The starting design was a 90-residue minibinder that laid its second and third helices, and the loop between them, against a prolyl 3,4-dihydroxylase TPA1/OFD1 N-terminal domain-containing protein from Enterobacterales. All structures and binding effects described here came from computation rather than experiment.

Target sequence: MLKNLWKSEMEIFPFNHFFCNSCISSNVTEGILQWLISTNSWKRVNEYFYDQYEFSLYDAKLPDEILFLKEDFFCDELKSFIENKFDVVLKNKVDIVAHKLISGDKIKIHNDFIEGQESHRILFHFNKNWKEENGGYFMIFSKDEPESLEKIIPPLHGSVQGFEISQNSHHAVSQVYDFERYTVIYSFYRKGNENI

Starting binder sequence: DDEEIYKEVLEIIKERLKEELEEMGVNSEEVLEVMEKMAMTIFRNYKALLSVNSDDDDDDDDDDEDEEEKEKKLVIKLISIMLKQIKKEK

Structure prediction before any mutation:
Amino acid sequence: MLKNLWKSEMEIFPFNHFFCNSCISSNVTEGILQWLISTNSWKRVNEYFYDQYEFSLYDAKLPDEILFLKEDFFCDELKSFIENKFDVVLKNKVDIVAHKLISGDKIKIHNDFIEGQESHRILFHFNKNWKEENGGYFMIFSKDEPESLEKIIPPLHGSVQGFEISQNSHHAVSQVYDFERYTVIYSFYRKGNENI
Amino acid sequence: DDEEIYKEVLEIIKERLKEELEEMGVNSEEVLEVMEKMAMTIFRNYKALLSVNSDDDDDDDDDDEDEEEKEKKLVIKLISIMLKQIKKEK
Repeated sequence: MLKNLWKSEMEIFPFNHFFCNSCISSNVTEGILQWLISTNSWKRVNEYFYDQYEFSLYDAKLPDEILFLKEDFFCDELKSFIENKFDVVLKNKVDIVAHKLISGDKIKIHNDFIEGQESHRILFHFNKNWKEENGGYFMIFSKDEPESLEKIIPPLHGSVQGFEISQNSHHAVSQVYDFERYTVIYSFYRKGNENI
Repeated sequence: DDEEIYKEVLEIIKERLKEELEEMGVNSEEVLEVMEKMAMTIFRNYKALLSVNSDDDDDDDDDDEDEEEKEKKLVIKLISIMLKQIKKEK
């Protein structure tokens, strides 16, 4: 079900990241999208650099058809992919959070870096009928400056992206217009950073 | 005044994208329209992506020309990035 993920190419500038177009099969992406639309688990979160809906998959009741999102075989494949592509060793810990941005929502430039915390992130996008005027582009910067834009990644339905979180991992999500932008995020933690 | 900047930005986007795509040998109206929508959509609220830690809140007695010039530079940068990504996809 993760077709083409292992064929994706690593980019190193401005920081380590990858993008996989059409990474998830269409029937699986449709099933997950229908659940994200219908679930009552969404909680509005207001932070200084973003406003969005979110919830942990561990705090939600998933239908049988998508329980695999939390299963070891799937999480372990993602873990193995990150370890291979980024040449790192990860802890077994994984957090899985769903995000929804609605019209007017955006995420300001930030890097997510906290010493000893999340080190790698994978984002799965579920945005059927998305169009360029809907926005919600993932934007990659070389500095904490809007003029340092280096890459723009549209949130294509069934696509996957990921990156290493560091002091240099500057990124943003452009404003969403007339759309509900859905993402499922897997967060991984580097082993041996702060303790043994 | 924001309306006037928006119209100027739109013209810059259309003119620059058309010229650059022609130079690359891309003559599709569909590709041009897609890129125009993408650029305009990102630009509409680009300043809202600034970090909250910016020290730009201080009163500056500078003129509006510096602000307008900064916005035009951002549009040109955005277009440059989009064009670079199209070349890589080839």

Along the binder's helix 2, V34, M38, T41, I42 and R44 covered a target patch made of E132, E133, Y137, M139, I152 and Y177. In the binder's loop, N45 hydrogen-bonded to the target's Q175, Y46 lay against its M139 and P146, and L49 paired backbone to backbone with its I109. On helix 3, I81 rested on the target's stretch from L149 to I152, with Q85 hydrogen-bonded to the end of that stretch and K88 salt-bridged to the target's E11. Each mutant was made from, and compared with, the best design so far, called the reference.

The first mutant was M38→R + I81→A. On helix 2, M38 had touched the target's E132, Y137 and I152, while I81 on helix 3 had covered its L149, E150, K151 and I152. The predicted effect was strongly negative, and the binder could no longer be placed reliably on the target. Putting a charge beside nonpolar surface and removing most of a packing side chain could each have been costly, but their shares could not be separated.

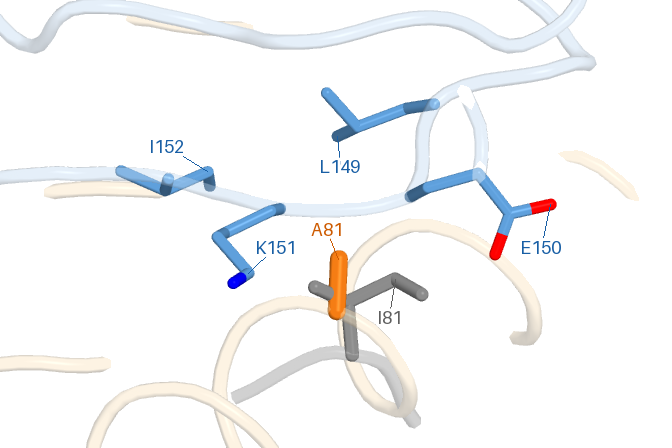
The I81→A site with target residues L149, E150, K151 and I152, showing the old side chain in gray, the new one in orange and the target's residues in blue. In every panel, a dashed line is a polar contact in that particular model; the description keeps to bonds found in a majority of the models.

K47→M replaced a loop lysine that had no lasting contact with the target. Here too the predicted effect was strongly negative, with no dependable bound arrangement. The contacts did not explain this. One possibility is that the positive charge helped organize the binder's own loop, which continued into a long acidic run.

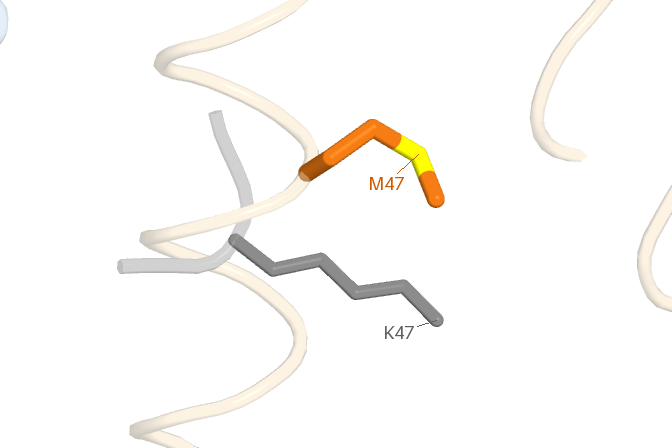
The K47→M site, with no target residue near enough to be drawn.

Q85→N shortened the helix 3 glutamine that hydrogen-bonded to the backbone of the target's I152. The predicted effect was negative. Asparagine only grazed K151 and I152, and the hydrogen bond disappeared, although the binder's K77 gained contact with the target's E147. With one methylene fewer, the amide probably could not reach its partner.

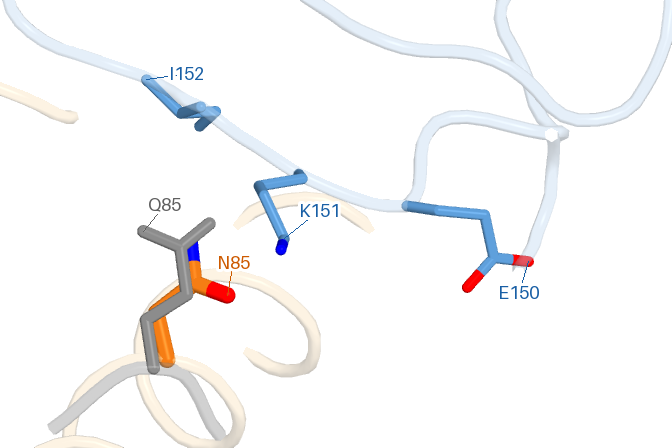
Q85→N beside the target's E150, K151 and I152.

Q85→R exchanged the same backbone-bonding glutamine for a longer, charged residue. This had a strongly negative predicted effect and left no trustworthy model of the complex. Arginine may have been too large, or repelled by the target's nearby K151. Together, the two substitutions suggested that this site suited a neutral amide of glutamine's length.

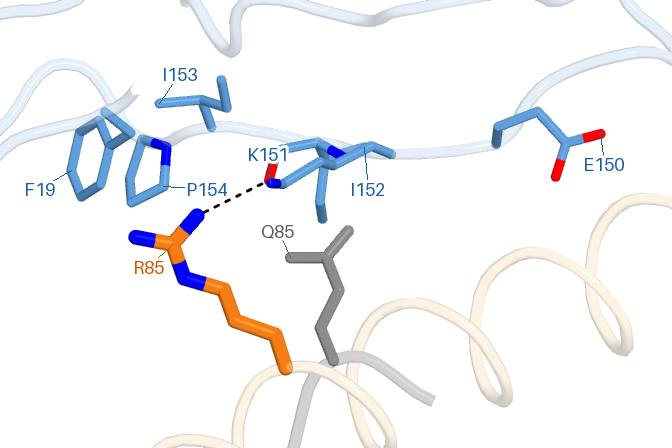
Q85→R among the target's F19, E150, K151, I152, I153 and P154.

Y46→D altered the loop tyrosine that lay against the target's M139 and P146 and hydrogen-bonded to the P146 backbone. The effect was predicted to be negative. Aspartate instead touched the target's S174 and bonded to the backbone of its Q175. The binder's K37 gained a salt bridge to the target's E133, but L49 lost its backbone bond to the target's I109, and V52 left the target's Y48. A small charged group was probably a poor partner for methionine and proline, and its move seems to have disturbed the rest of the loop.

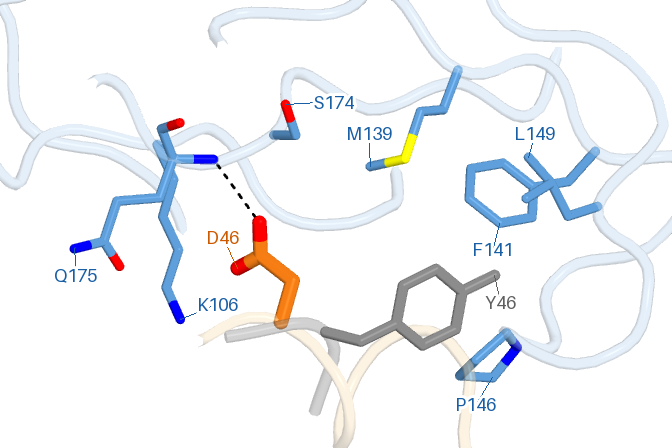
Y46→D with the target's K106, M139, F141, P146, L149, S174 and Q175.

S51→F placed an aromatic ring where a loop serine had only brushed the target's I109 and D144. The predicted effect was neutral, so the reference stayed. Phenylalanine reached the target's Y48, F49, K108 and I109, and the binder's L49 added contact with the target's K106. There was evidently room for a ring, but the extra contacts brought no clear predicted benefit.

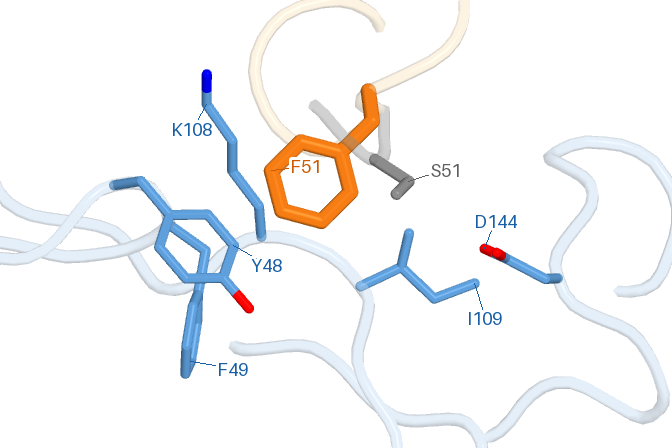
S51→F with the target's Y48, F49, K108, I109 and D144.

Y46→L put an aliphatic side chain in place of the tyrosine that touched the target's M139 and P146. Predicted binding was essentially unchanged. Leucine gave up the hydrogen bond but settled against the target's M139 and F141, while helix 2 lost some contacts and the loop and helix 3 gained others. Set beside the aspartate mutant, this suggested that nonpolar cover for M139 mattered more than the tyrosine hydroxyl.

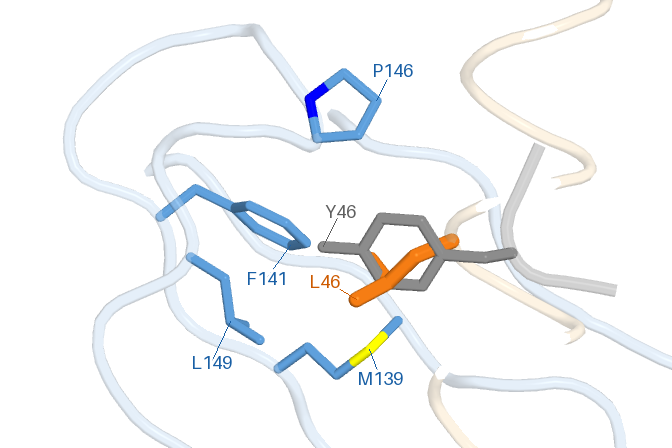
Y46→L beside the target's M139, F141, P146 and L149.

S51→E introduced an acid at the loop serine that lightly touched the target's I109 and D144. Its predicted effect was negative. Glutamate found no steady partner, the binder's L49 lost its backbone bond to I109, and I42 came away from the target's M139. Since the larger phenylalanine had been tolerated, charge was a likelier cause than size, perhaps through repulsion from D144 or the binder's own acidic run.

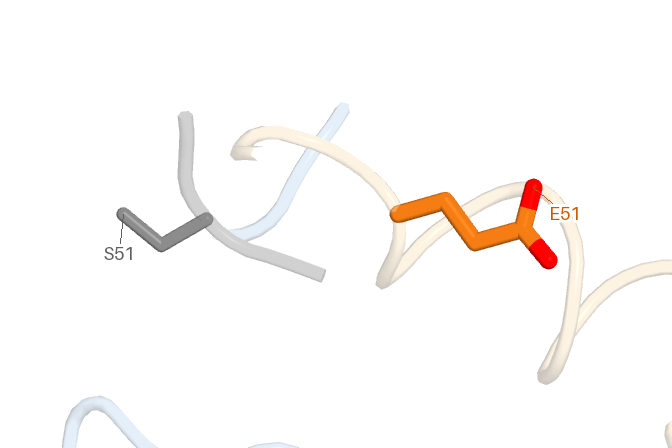
S51→E, with the old binder laid onto the new pose and no target residue close enough to draw.

K73→R + K84→R exchanged two lysines on helix 3. K73 had made no steady contact, and K84 had just skimmed the target's E150. The predicted effect was positive, and this mutant became the reference. R84 formed a salt bridge with E150 and a hydrogen bond to its backbone, R73 remained without a partner, and the binder's K77 bonded to the backbone of the target's E147. Arginine's broad guanidinium group can engage a carboxylate and a carbonyl together, which offered a plausible explanation, though neither substitution was tested alone.

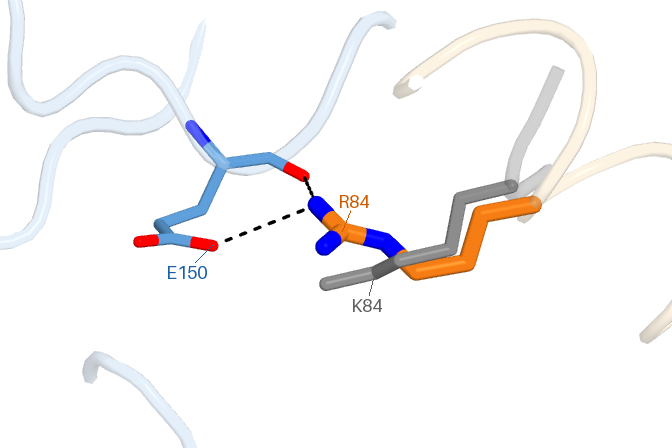
K84→R next to the target's E150.

M38→V shortened a helix 2 side chain that, in the new reference, touched the target's E132 and Y137. The predicted effect was neutral, and methionine was retained. Valine kept both contacts. Elsewhere, the binder's Y46 lost its hold on the target's M139 and P146, while K77 bonded to the backbone of the target's L149. A smaller nonpolar residue appeared sufficient at this position.

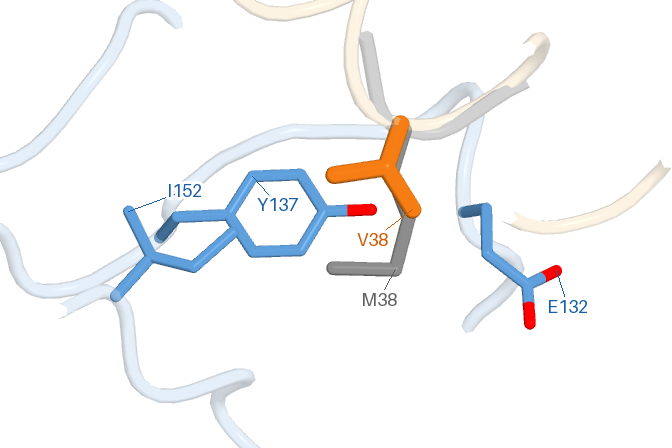
M38→V with the target's E132, Y137 and I152.

L50→Y enlarged the loop residue that leaned on the target's P146. It made no appreciable difference to predicted binding and was not kept. Tyrosine leaned on the same proline, while the binder gained a contact between M38 and the target's I152 and lost others at V52 and Q85. Either side chain could apparently supply the nonpolar surface that a proline ring favors.

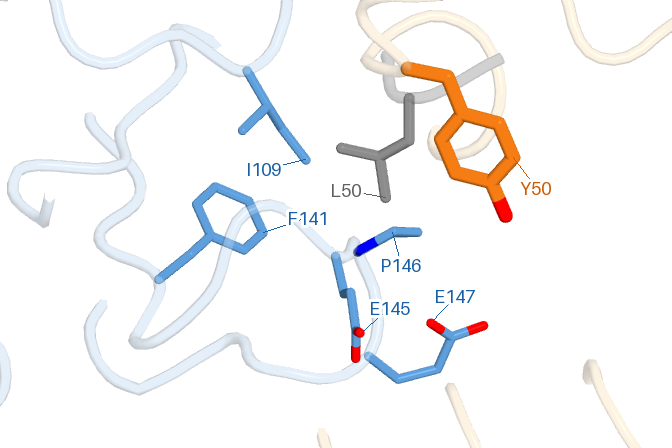
L50→Y with the target's I109, F141, E145, P146 and E147.

L74→I changed the shape of a helix 3 residue that had touched the target's E147 in the starting design but had no steady contact in the reference. The predicted effect was positive, and the substitution was carried forward. Isoleucine only grazed the target's P146 and E147, while the binder's K77 lost its bond to E147 and Q85 lost contact with the target's K151. These contacts did not account for the gain.

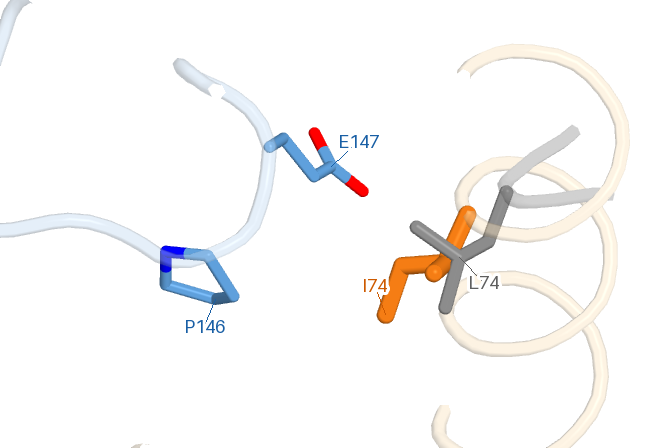
L74→I near the target's P146 and E147.

I81→V removed one carbon from the helix 3 residue seated on the target's L149, E150, K151 and I152. A positive predicted effect made this the new reference. Valine preserved those contacts, and the binder's R73, K77 and Q85 now touched the target's E147, L149 and K151, respectively. The smaller branched side chain may have let the helix settle more closely along the target's strand while still covering it.

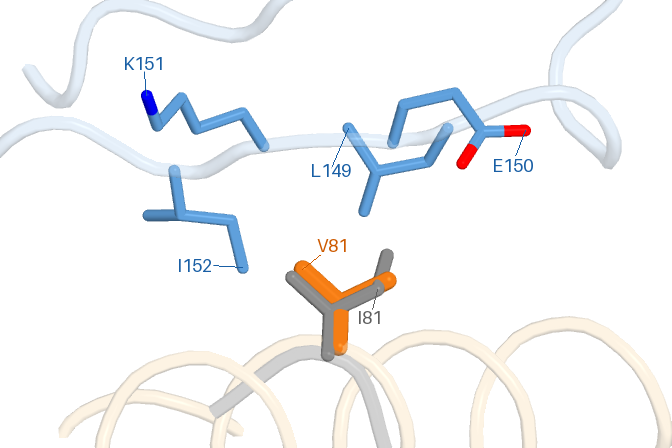
I81→V against the target's L149, E150, K151 and I152.

S51→E was then made in this updated reference, where the serine still brushed the target's I109 and D144. Once more the predicted effect was negative. Glutamate again had no lasting contact. Despite some gains elsewhere, the binder lost the salt bridge from K37 to the target's E133 and the hydrogen bond from N45 to the target's Y177. The same outcome in two backgrounds strengthened the inference that an acid did not suit this part of the loop.

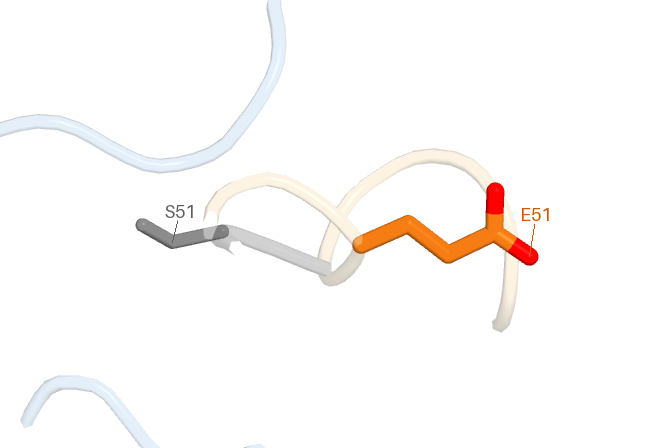
S51→E, with the old binder superimposed on the new pose and no target residue within drawing range.

R44→V + M82→Q changed both contacting helices. R44 on helix 2 had lain against the target's Y177, and M82 on helix 3 against its I152. The predicted effect was negative. The binder shifted on the target, with V44 meeting the target's Y137 and Q82 making no steady contact. The loop found new partners, but the binder's V34 and K37 let go of the target's E132 and E133. From this pair alone, neither substitution could be assigned the loss.

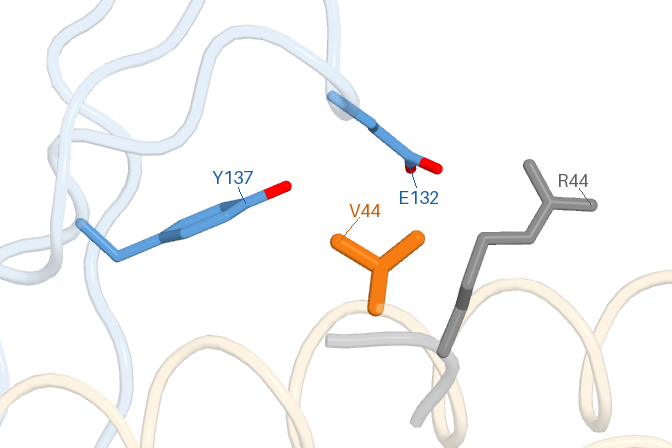
R44→V with the target's E132 and Y137, the old binder laid onto the new pose.

R44→V was also made by itself, replacing the arginine that touched the target's Y177 while leaving M82 intact. This too had a negative predicted effect. The binder shifted again, valine met the target's Y137, and the same contacts with E132 and E133 were lost. R44→V was therefore enough to cause a loss, although the effect of M82→Q alone remained unknown. Arginine's long side chain probably helped position helix 2 by lying against the tyrosine ring, a job that short, branched valine could not do.

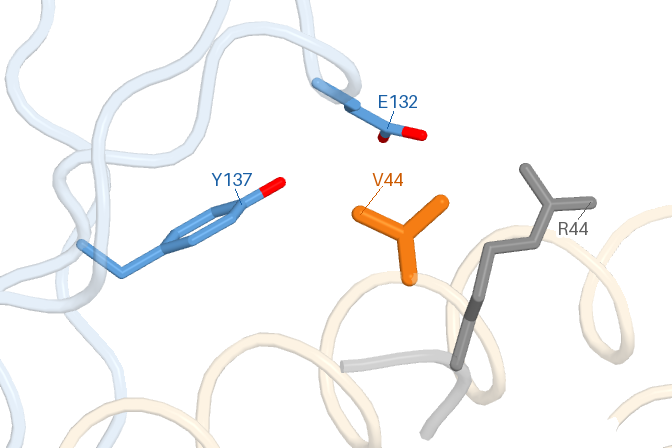
The single substitution R44→V beside the target's E132 and Y137, with the old binder overlaid on the new pose.

The best design overall carried K73→R + L74→I + I81→V + K84→R. Relative to the starting design, the combined predicted effect was strongly positive, and the interface was modelled with confidence.

Final binder sequence: DDEEIYKEVLEIIKERLKEELEEMGVNSEEVLEVMEKMAMTIFRNYKALLSVNSDDDDDDDDDDEDEEEKEKRIVIKLISVMLRQIKKEK

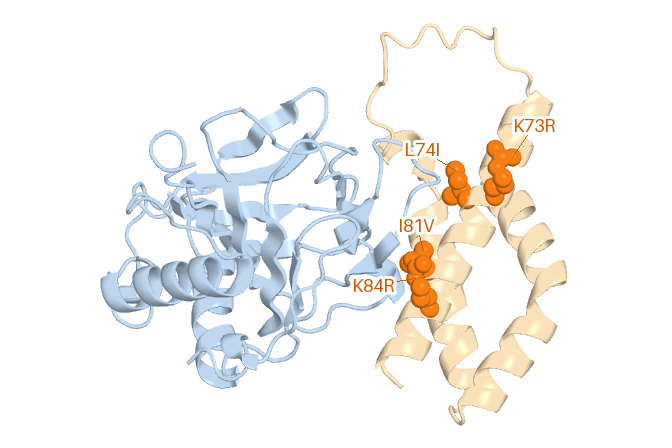
The whole final complex, with the target in pale blue, the binder in pale orange and the side chains that differ from the start as orange spheres.

Against this target, the predictions favored a binder that held three neighboring surfaces. On helix 2, that meant nonpolar residues at 34, 38 and 42 over the target's E132, Y137, M139 and I152, with methionine or valine serving at 38. It also meant K37 and T41 against the target's E133, and the long R44 against its Y177. In the loop, the predictions favored tyrosine or leucine at 46 over the target's M139, leucine or tyrosine at 50 on its P146, and hydrogen bonds from N45 to its Y177 and from the L49 backbone to its I109.

On helix 3, they favored compact valine at 81 on the target's L149 to I152, isoleucine at 74, and glutamine at 85 to reach the I152 backbone, with M82 lying alongside. Around these, the binder's positively charged R73, R84 and K88 paired with the target's E147, E150 and E11. The predictions disfavored aspartate at 46, glutamate at 51, valine at 44, methionine in place of K47, asparagine or arginine at 85, and the combination of arginine at 38 with alanine at 81. Larger aromatic residues at 50 and 51 were merely tolerated, and the predicted gains all came from conservative substitutions along helix 3.